The target was an SCP2 domain-containing protein from a Deltaproteobacteria bacterium.

Target sequence: MKFNNAKEVFERMPESFDSEAAEGVNVVYQFNINDATPADYTVKIKDGALEVSAGVHENPTLNLSMSEENWLKLVEGKLNPAMAFMSGKIKAKGDLFVAQKFGTYFKLS

Starting nanobody, numbered sequentially along the chain: QVQLQESGGGLVQAGGSLRLSCAVSGITFREVAMYWYRQAPGKQRELVAIILGEKMIDYADSAKGRFTISRDNTKNTVYLQMDNLKPEDTAVYYCNARDWDGDYWGQGTQVTVSS

This is the structural model for those sequences.
């Protein structure tokens, strides 16, 4: 799936969200897409429910930071996460096991 | 204070195996990406293997099929299993941890592969 900008990706997350895969999950992902407008998005997943909003959460489970270009590449499957983290294209603060699970809450279609 | 301590190096004949360990303390282990690097005499330090979280693993081409990186979060330890060793694998092997705030290195362990 192709996206035009970071905002579109966050707005369309509910379309592919897998509530069954997220059963029993309680996490808050804080995204900073450092060259986008808006730059900050909070993605909350609680017990199979998804909430996506612009803004900054006070106590996220994990902070992720990247450029809009790299965010789009990542969601389009064009960016290897392990190599991106090594090269500094993706920065993360918090539990990295939580980071690697993010994609598992969304259906491939 | 963050500390990384490598062990498991030594002298081994070509075709043999070694298992390197890196014990990590002074930092929350689940919050760091773990790497193995090596440096042969007169060469630049080069990446060998990466583990991010539990399942995001990658290897340098020279290591693929022969080396396996893993981690044990109950022991705060990362491992490098090295099989079918070759003389060109002779190097000091370093573990490296990275998080948001920093880049931390061990002191290294010597691996010597004789023909």
């Amino acid at each position: 799936m192709k996206f035009n900008n970071a905002k579109e990706v966050f707005e369309r997350m509910p379309e592919s969200f897998d509530s069954e895969a997220a059963e029993g999950v309680n996490v808050v992902y804080q995204f900073n897409i450092n060259d986008a407008t808006p730059a900050d998005y909070t993605v909350k997943i609680k017990d199979g429910a998804l909430e996506v909003s612009a803004g900054v959460h006070e106590n996220p489970t994990l902070n992720l930071s990247m450029s809009e270009e790299n965010w789009l590449k990542l969601v389009e499957g064009k960016l290897n996460p392990a190599m991106a983290f090594m090269s500094g294209k993706i920065k993360a603060k918090g539990d990295l096991f939580v980071a690697q699970k993010f994609g598992t809450y969304f259906k491939l279609s | 204070q963050v500390q990384l301590q490598e062990s498991g190096g030594g002298l081994v004949q070509a075709g043999g195996s070694l298992r390197l360990s890196c014990a990590v303390s002074g930092i929350t282990f689940r919050e760091v990406a773990m790497y193995w690097y090596r440096q042969a005499p007169g060469k630049q330090r080069e990446l060998v293997a990466i583990i991010l979280g539990e399942k995001m693993i990658d290897y340098a081409d020279s290591a693929k099929g022969r080396f396996t990186i893993s981690r044990d979060n109950t022991k705060n330890t990362v491992y490098l299993q090295m099989d079918n060793l070759k003389p060109e694998d002779t190097a000091v092997y370093y573990c490296n941890a990275r998080d948001w705030d920093g880049d931390y290195w061990g002191q290294g362990t010597q691996v010597t592969v004789s023909s």

All the structures described here were computed rather than measured, as was every gain, loss or lack of change.

## Variant 1: positions 53, 54 and 101

The first variant changed glycine 53 to arginine and glutamate 54 to glutamine in CDR2, and aspartate 101 to tyrosine in CDR3. It scored far below its parent, the starting design. In the parent, Gly53 had only grazed the target's Leu96, Phe97 and Gln100, while Glu54 lay against Phe97 and made a backbone hydrogen bond to Gln100. The binder's Asp101 had no consistent contact. The variant could not be placed reliably on the target, so it offered no new contacts to inspect, and the loss could not be assigned to any one substitution.

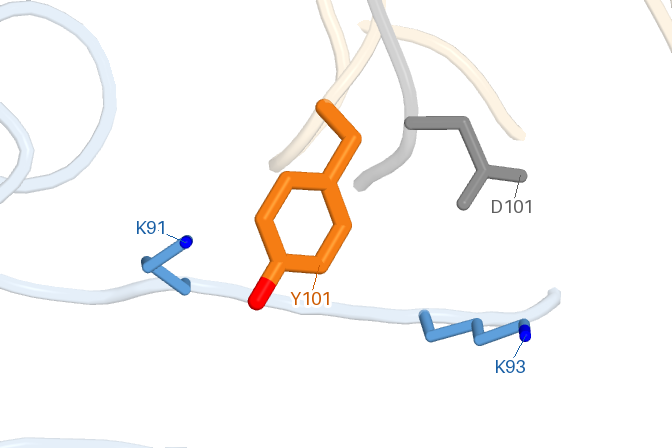
Aspartate 101 to tyrosine near the target's Lys91 and Lys93, with the variant overlaid on the parent's pose (old side chain gray, new one orange, target residues blue). Dashes in these pictures mark polar contacts in a single prediction; the text goes by what most predictions agree on, which may be fewer bonds.

## Variant 2: position 52

Changing leucine 52 to valine in CDR2 made the nanobody more likely to bind, by the model. Valine kept leucine's hydrophobic contacts with the target's Phe85 and Leu96, and the binder's Met56 now also reached Ala82 and Phe85. The shorter side chain may have let the loop settle closer to this helical surface. This variant became the parent.

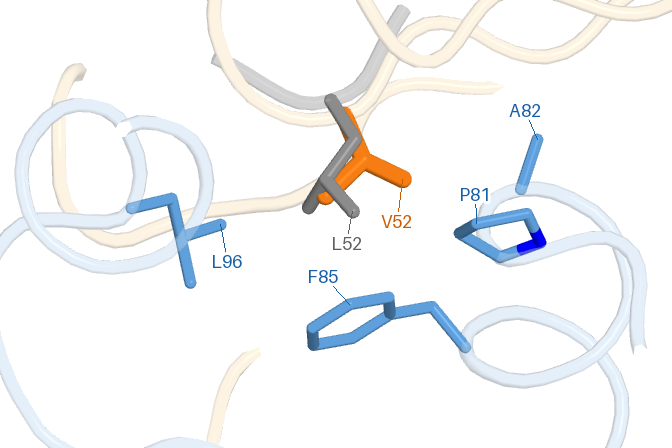
Leucine 52 to valine, with the target's Pro81, Ala82, Phe85 and Leu96.

## Variant 3: position 30

Arginine 30 to glutamate, in CDR1, was expected to hurt. The arginine had rested against the target's Asp95 and Phe97 and formed a salt bridge with Asp95. Glutamate kept the Phe97 contact and the main-chain hydrogen bond with Leu96, but lost Asp95. Replacing an attractive charge pair with like charges was the probable cost, and a new hydrogen bond from the binder's Tyr35 to the backbone of the target's Phe85 did not make up for it. Arg30 stayed.

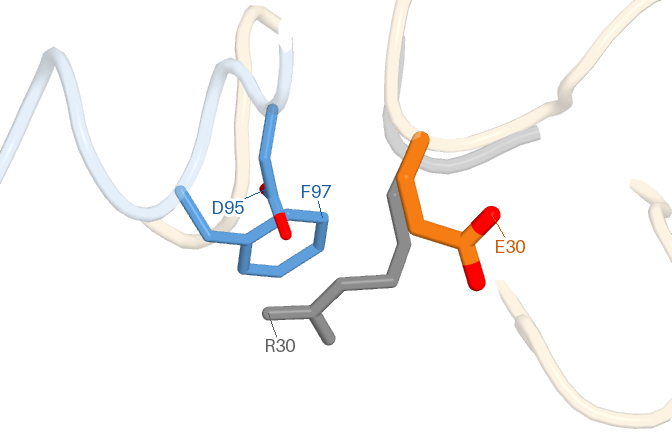
Arginine 30 to glutamate, beside the target's Asp95 and Phe97.

## Variant 4: positions 54, 58 and 98

This variant combined glutamate 54 to leucine and aspartate 58 to asparagine in CDR2 with arginine 98 to methionine in CDR3, and it scored below the parent. Leu54 still touched the target's Phe97, but the backbone hydrogen bond to Gln100 was gone. Asn58 stayed against the target's Met83 without aspartate's hydrogen bond to Asn80, and Met98 lost the arginine's faint contact with Met86. Any of these losses could have contributed, and none of the substitutions was kept.

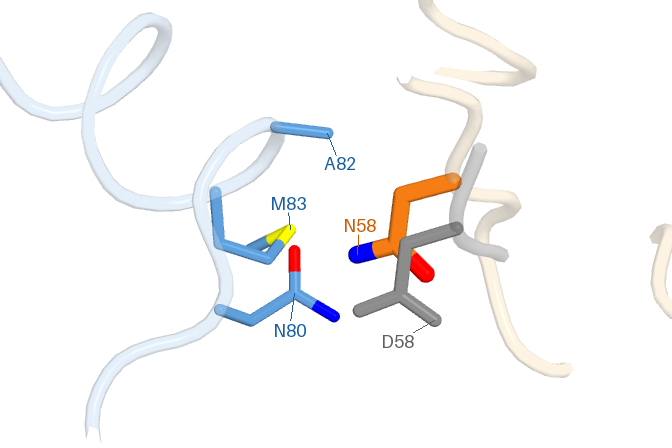
Aspartate 58 to asparagine, with the target's Asn80, Ala82 and Met83.

## Variant 5: position 53

With glycine 53 changed to tryptophan, the design was less likely to bind, by the model. The indole made real contact with the target's Leu96, Phe97 and Gln100, which glycine had only brushed, but the neighboring Glu54 of the binder came away from Phe97. So large a ring probably filled the gap at the cost of disturbing the loop around it. The parent was retained.

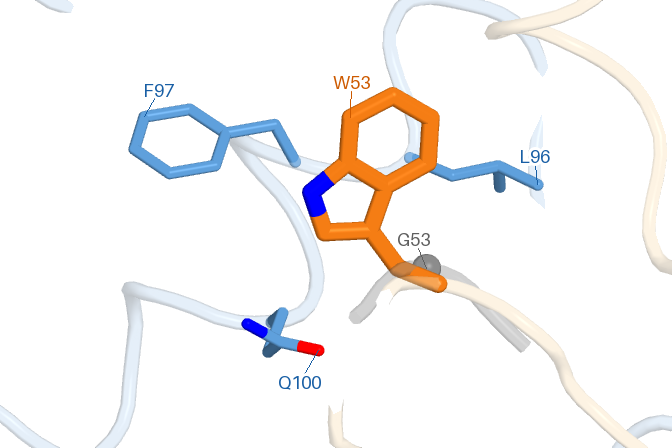
Glycine 53 to tryptophan, against the target's Leu96, Phe97 and Gln100.

## Variant 6: positions 52, 56 and 100

Valine 52 went back to leucine and methionine 56 to tryptophan in CDR2, along with tryptophan 100 to tyrosine in CDR3. Together they scored about level with the parent. Leu52 kept the target's Phe85, gave up Leu96 and gained a backbone hydrogen bond to Gln100. Trp56 covered the target's Pro81, Phe85 and Gln100 as methionine had, but not Ala82. The binder's Tyr100 stayed on the strand formed by the target's Lys91, Ala92 and Lys93, though its smaller ring missed Ser65. Opposing effects may have cancelled, so no substitution could be called neutral by itself. The parent did not change.

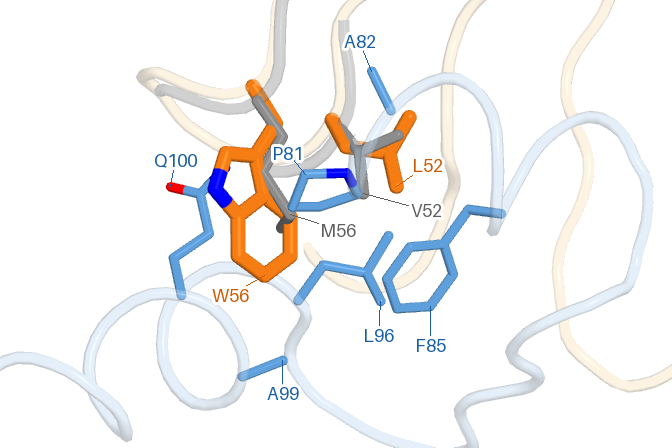
Methionine 56 to tryptophan and valine 52 to leucine, with the target's Pro81, Ala82, Phe85, Leu96, Ala99 and Gln100.

## Variant 7: positions 31, 52 and 54

Glutamate 31 to phenylalanine in CDR1, with valine 52 to alanine and glutamate 54 to glutamine in CDR2, was expected to hurt badly. In the parent, these positions had met the target at Gly94, at Phe85 and Leu96, and at Phe97 and Gln100, respectively. The model found no dependable arrangement for the variant. Alanine may have been too short for the hydrophobic patch, or phenylalanine too bulky beside the target's loop. Gln54 had also been present in variant 1, but was never tested alone. All three were dropped.

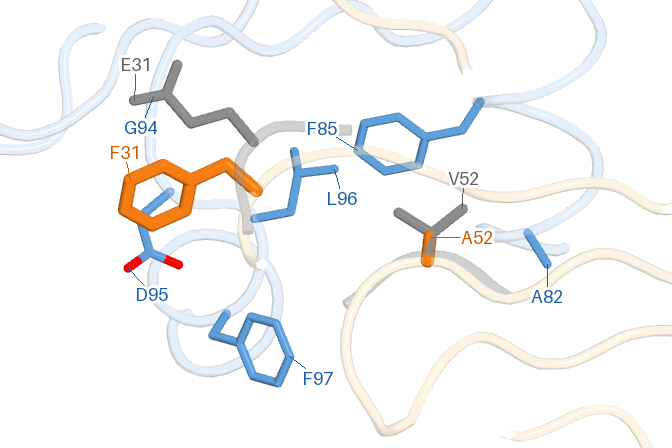
Glutamate 31 to phenylalanine and valine 52 to alanine, overlaid on the parent's pose near the target's Ala82, Phe85, Gly94, Asp95, Leu96 and Phe97.

## Variant 8: position 58

Aspartate 58 to tyrosine was expected to make little difference. Tyrosine kept the contact with the target's Met83 but lost the hydrogen bond to Asn80. Elsewhere, the binder's Met56 slipped off the target's Ala82, and its Trp100 off Ser65. The hydrogen bond therefore seemed dispensable, at least with an aromatic ring available to lie against the methionine. The parent kept Asp58.

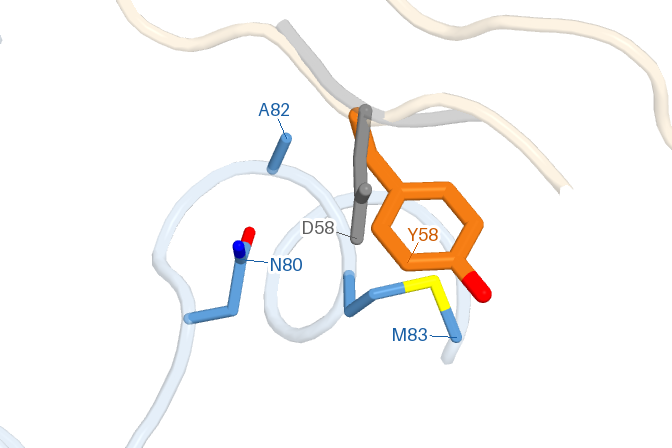
Aspartate 58 to tyrosine, with the target's Asn80, Ala82 and Met83.

## Variant 9: position 57

A variant with isoleucine 57 changed to phenylalanine, in CDR2, scored below the parent. Both side chains only skimmed the target's Ala82, so the ring added no useful contact. The binder's Met56 lost Ala82, but that had also happened in variant 8 without penalty, leaving the drop poorly explained by the contacts. Ile57 was retained.

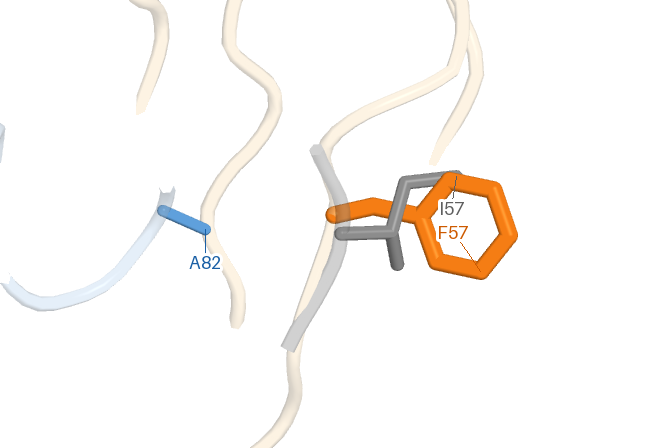
Isoleucine 57 to phenylalanine, near the target's Ala82.

## Variant 10: position 31

After glutamate 31 was changed to isoleucine, the design was about as likely to bind as before, by the model. Either residue sat against the target's Gly94. Since an acidic and a hydrophobic side chain served equally well, this contact probably owed little to charge. The substitution was not carried forward.

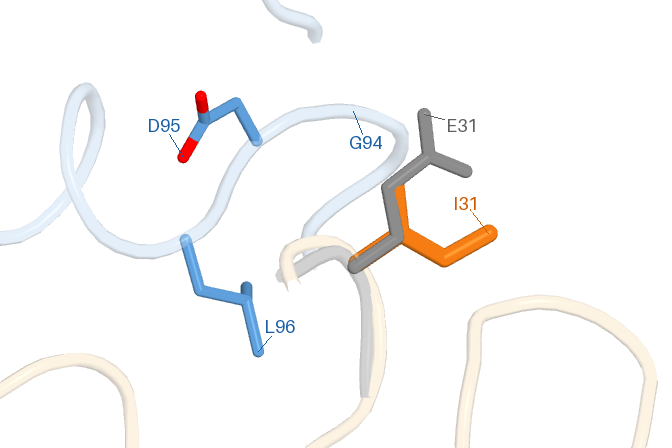
Glutamate 31 to isoleucine, beside the target's Gly94, Asp95 and Leu96.

## Variant 11: position 100

Tryptophan 100 to arginine scored far below the parent. The tryptophan had spread over the target's Ser65, Lys91, Ala92 and Lys93, where a flat ring could lie along the aliphatic parts of the lysines. With arginine, the predicted placement of the nanobody became unreliable. A positive charge facing those lysines was a plausible cause, though there was no trustworthy structure to confirm it. Trp100 stayed.

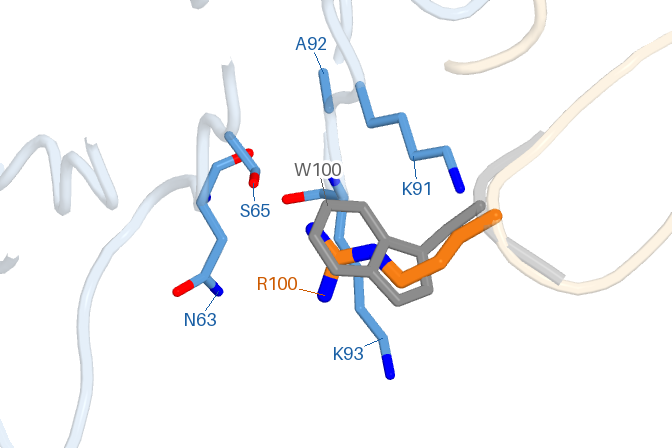
Tryptophan 100 to arginine, overlaid on the parent's pose with the target's Asn63, Ser65, Lys91, Ala92 and Lys93.

## Variant 12: position 53

Glycine 53 to arginine, now on its own, left the design much less likely to bind, by the model. No convincing complex emerged. Glycine had sat just within reach of the target's Leu96, Phe97 and Gln100, and a long, charged side chain probably had neither room nor a compensating partner there. This substitution could have been enough to account for variant 1, although that did not clear its companions. The parent was unchanged.

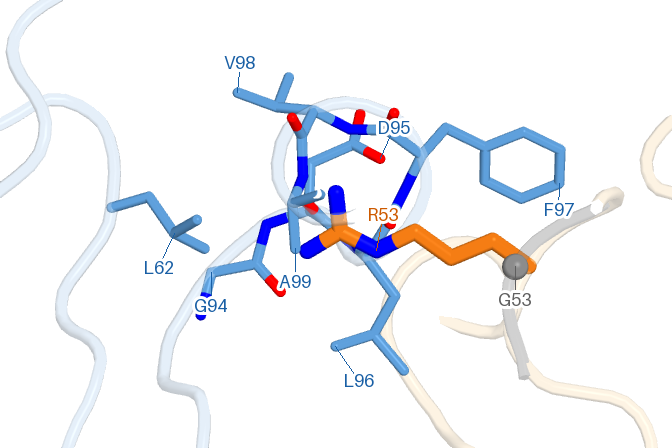
Glycine 53 to arginine, overlaid on the parent's pose among the target's Leu62, Gly94, Asp95, Leu96, Phe97, Val98 and Ala99.

## Variant 13: position 53

Glycine 53 to lysine was expected to hurt severely. Again the model could not settle on how the nanobody met the target. Lysine is slimmer at its tip than arginine, but it too would have brought length and charge into the largely nonpolar space by the target's Leu96 and Phe97. Both had fared worse than the bulkier tryptophan, suggesting that charge added to the problem of size. Lysine was discarded.

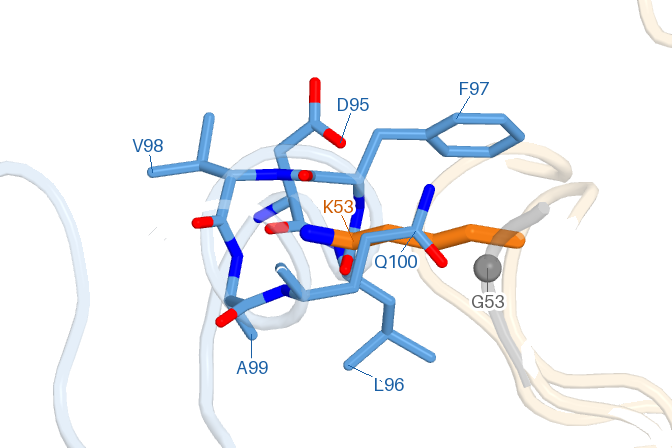
Glycine 53 to lysine, overlaid on the parent's pose with the target's Asp95, Leu96, Phe97, Val98, Ala99 and Gln100.

## Variant 14: position 53

The variant carrying glycine 53 to alanine scored above the parent. The added methyl group turned glycine's marginal contacts with the target's Leu96, Phe97 and Gln100 into firm ones, and unlike tryptophan it left the binder's Glu54 on Phe97. The binder's Met56 gained a backbone hydrogen bond to Gln100 while losing Ala82. Taken together, the results at position 53 suggested a small cavity suited to a small nonpolar group. This became the parent, carrying Val52 and Ala53.

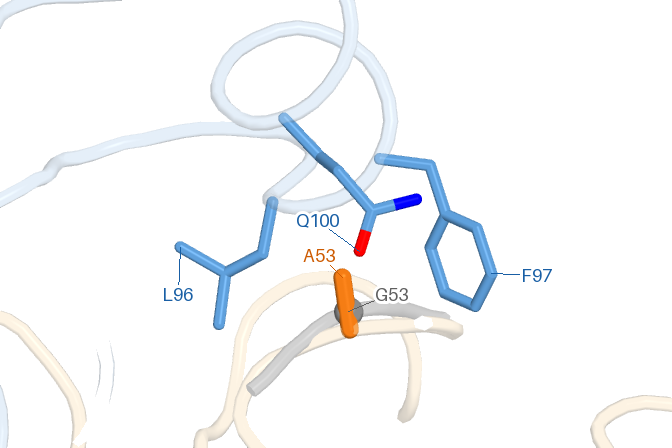
Glycine 53 to alanine, against the target's Leu96, Phe97 and Gln100.

## Variant 15: position 100

Changing tryptophan 100 to leucine made the design far less likely to bind, by the model. In this parent, tryptophan covered the target's Asn63, Ser65, Lys91, Ala92 and Lys93, whereas leucine reached only the lysines. In this setting the smaller side chain appeared to leave too much of the strand surface uncovered. The parent kept its tryptophan.

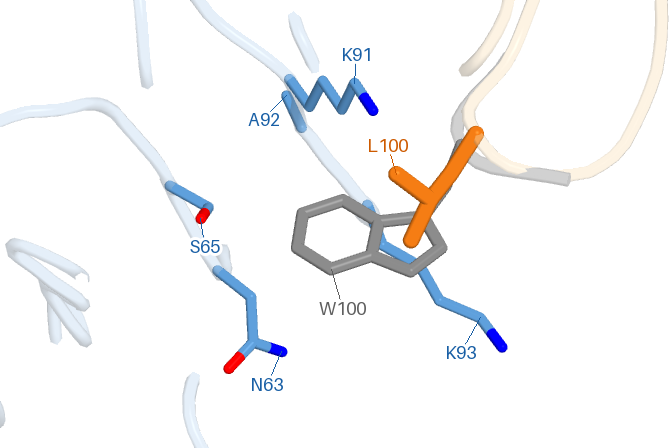
Tryptophan 100 to leucine, with the target's Asn63, Ser65, Lys91, Ala92 and Lys93.

## Variant 16: positions 35, 58 and 100

Tyrosine 35 to isoleucine in CDR1 was combined with aspartate 58 to tyrosine and tryptophan 100 to leucine. The combination was expected to help. Ile35 kept tyrosine's contact with the target's Met86. Tyr58 lay against both Asn80 and Met83, replacing aspartate's hydrogen bond with surface contact. Leu100 still missed the target's Asn63 and Ser65, but this time touched Ala92 as well as Lys91 and Lys93. The binder's Val52 also gained the target's Ala82, and its Arg98 now rested against Met86.

Tyr58 alone had been neutral in an earlier parent, and Leu100 alone had scored far lower in this one, so the effects seemed to depend on context. A smaller residue at 35 may have let the nanobody seat itself a little differently, but Ile35 was never tested alone and could not be given the credit. All three substitutions were kept.

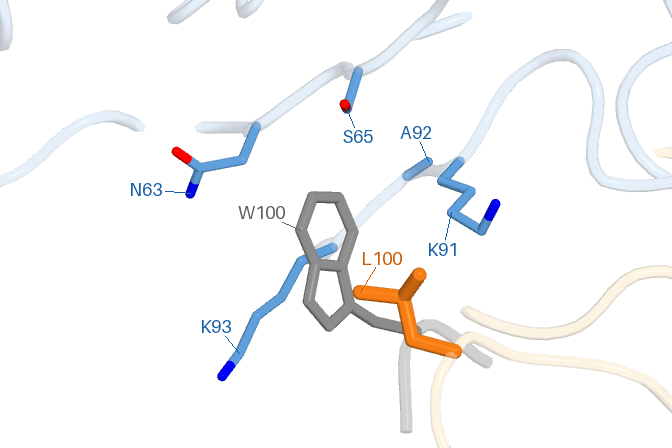
Tryptophan 100 to leucine in the combined variant, with the target's Asn63, Ser65, Lys91, Ala92 and Lys93.

## The resulting design

Variant 16 was the best overall and scored far above the starting nanobody, with a confidently predicted interface. It differed from the start at Ile35, Val52, Ala53, Tyr58 and Leu100.

Final sequence: QVQLQESGGGLVQAGGSLRLSCAVSGITFREVAMIWYRQAPGKQRELVAIIVAEKMIYYADSAKGRFTISRDNTKNTVYLQMDNLKPEDTAVYYCNARDLDGDYWGQGTQVTVSS

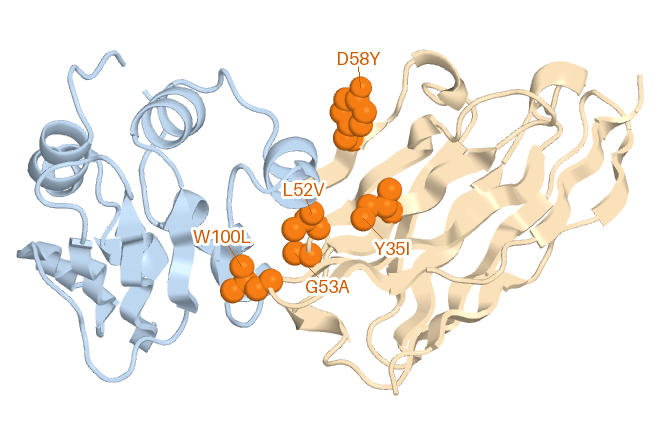
The whole final complex, with the target pale blue, the binder pale orange and the side chains that differ from the start as orange spheres.

## What the target wanted

The predictions favored a close, mostly nonpolar fit between CDR2 and the target's helical surface. Valine was preferred to leucine at binder position 52, against Ala82, Phe85 and Leu96. Position 53 called for alanine, against Leu96, Phe97 and Gln100. The binder's Ile35, Ile50, Met56 and Tyr58 covered the stretch from the target's Asn80 to Met86, with Arg98 also hydrogen-bonded to the Met86 backbone.

Among polar contacts, the predictions favored a positive residue at binder position 30, facing the target's Asp95. The binder's Glu54 and Lys55 made backbone hydrogen bonds to the target's Gln100, and every variant that replaced Glu54 scored lower, though always with other substitutions present. Position 31 accepted glutamate or isoleucine.

Binder position 100 was best served by an uncharged, hydrophobic side chain over the target's Lys91, Ala92 and Lys93. Tryptophan suited it, while leucine was favored only alongside Ile35 and Tyr58. The predictions argued against glutamate at 30, bulky or positively charged residues at 53, phenylalanine at 57, and arginine or an unaccompanied leucine at 100.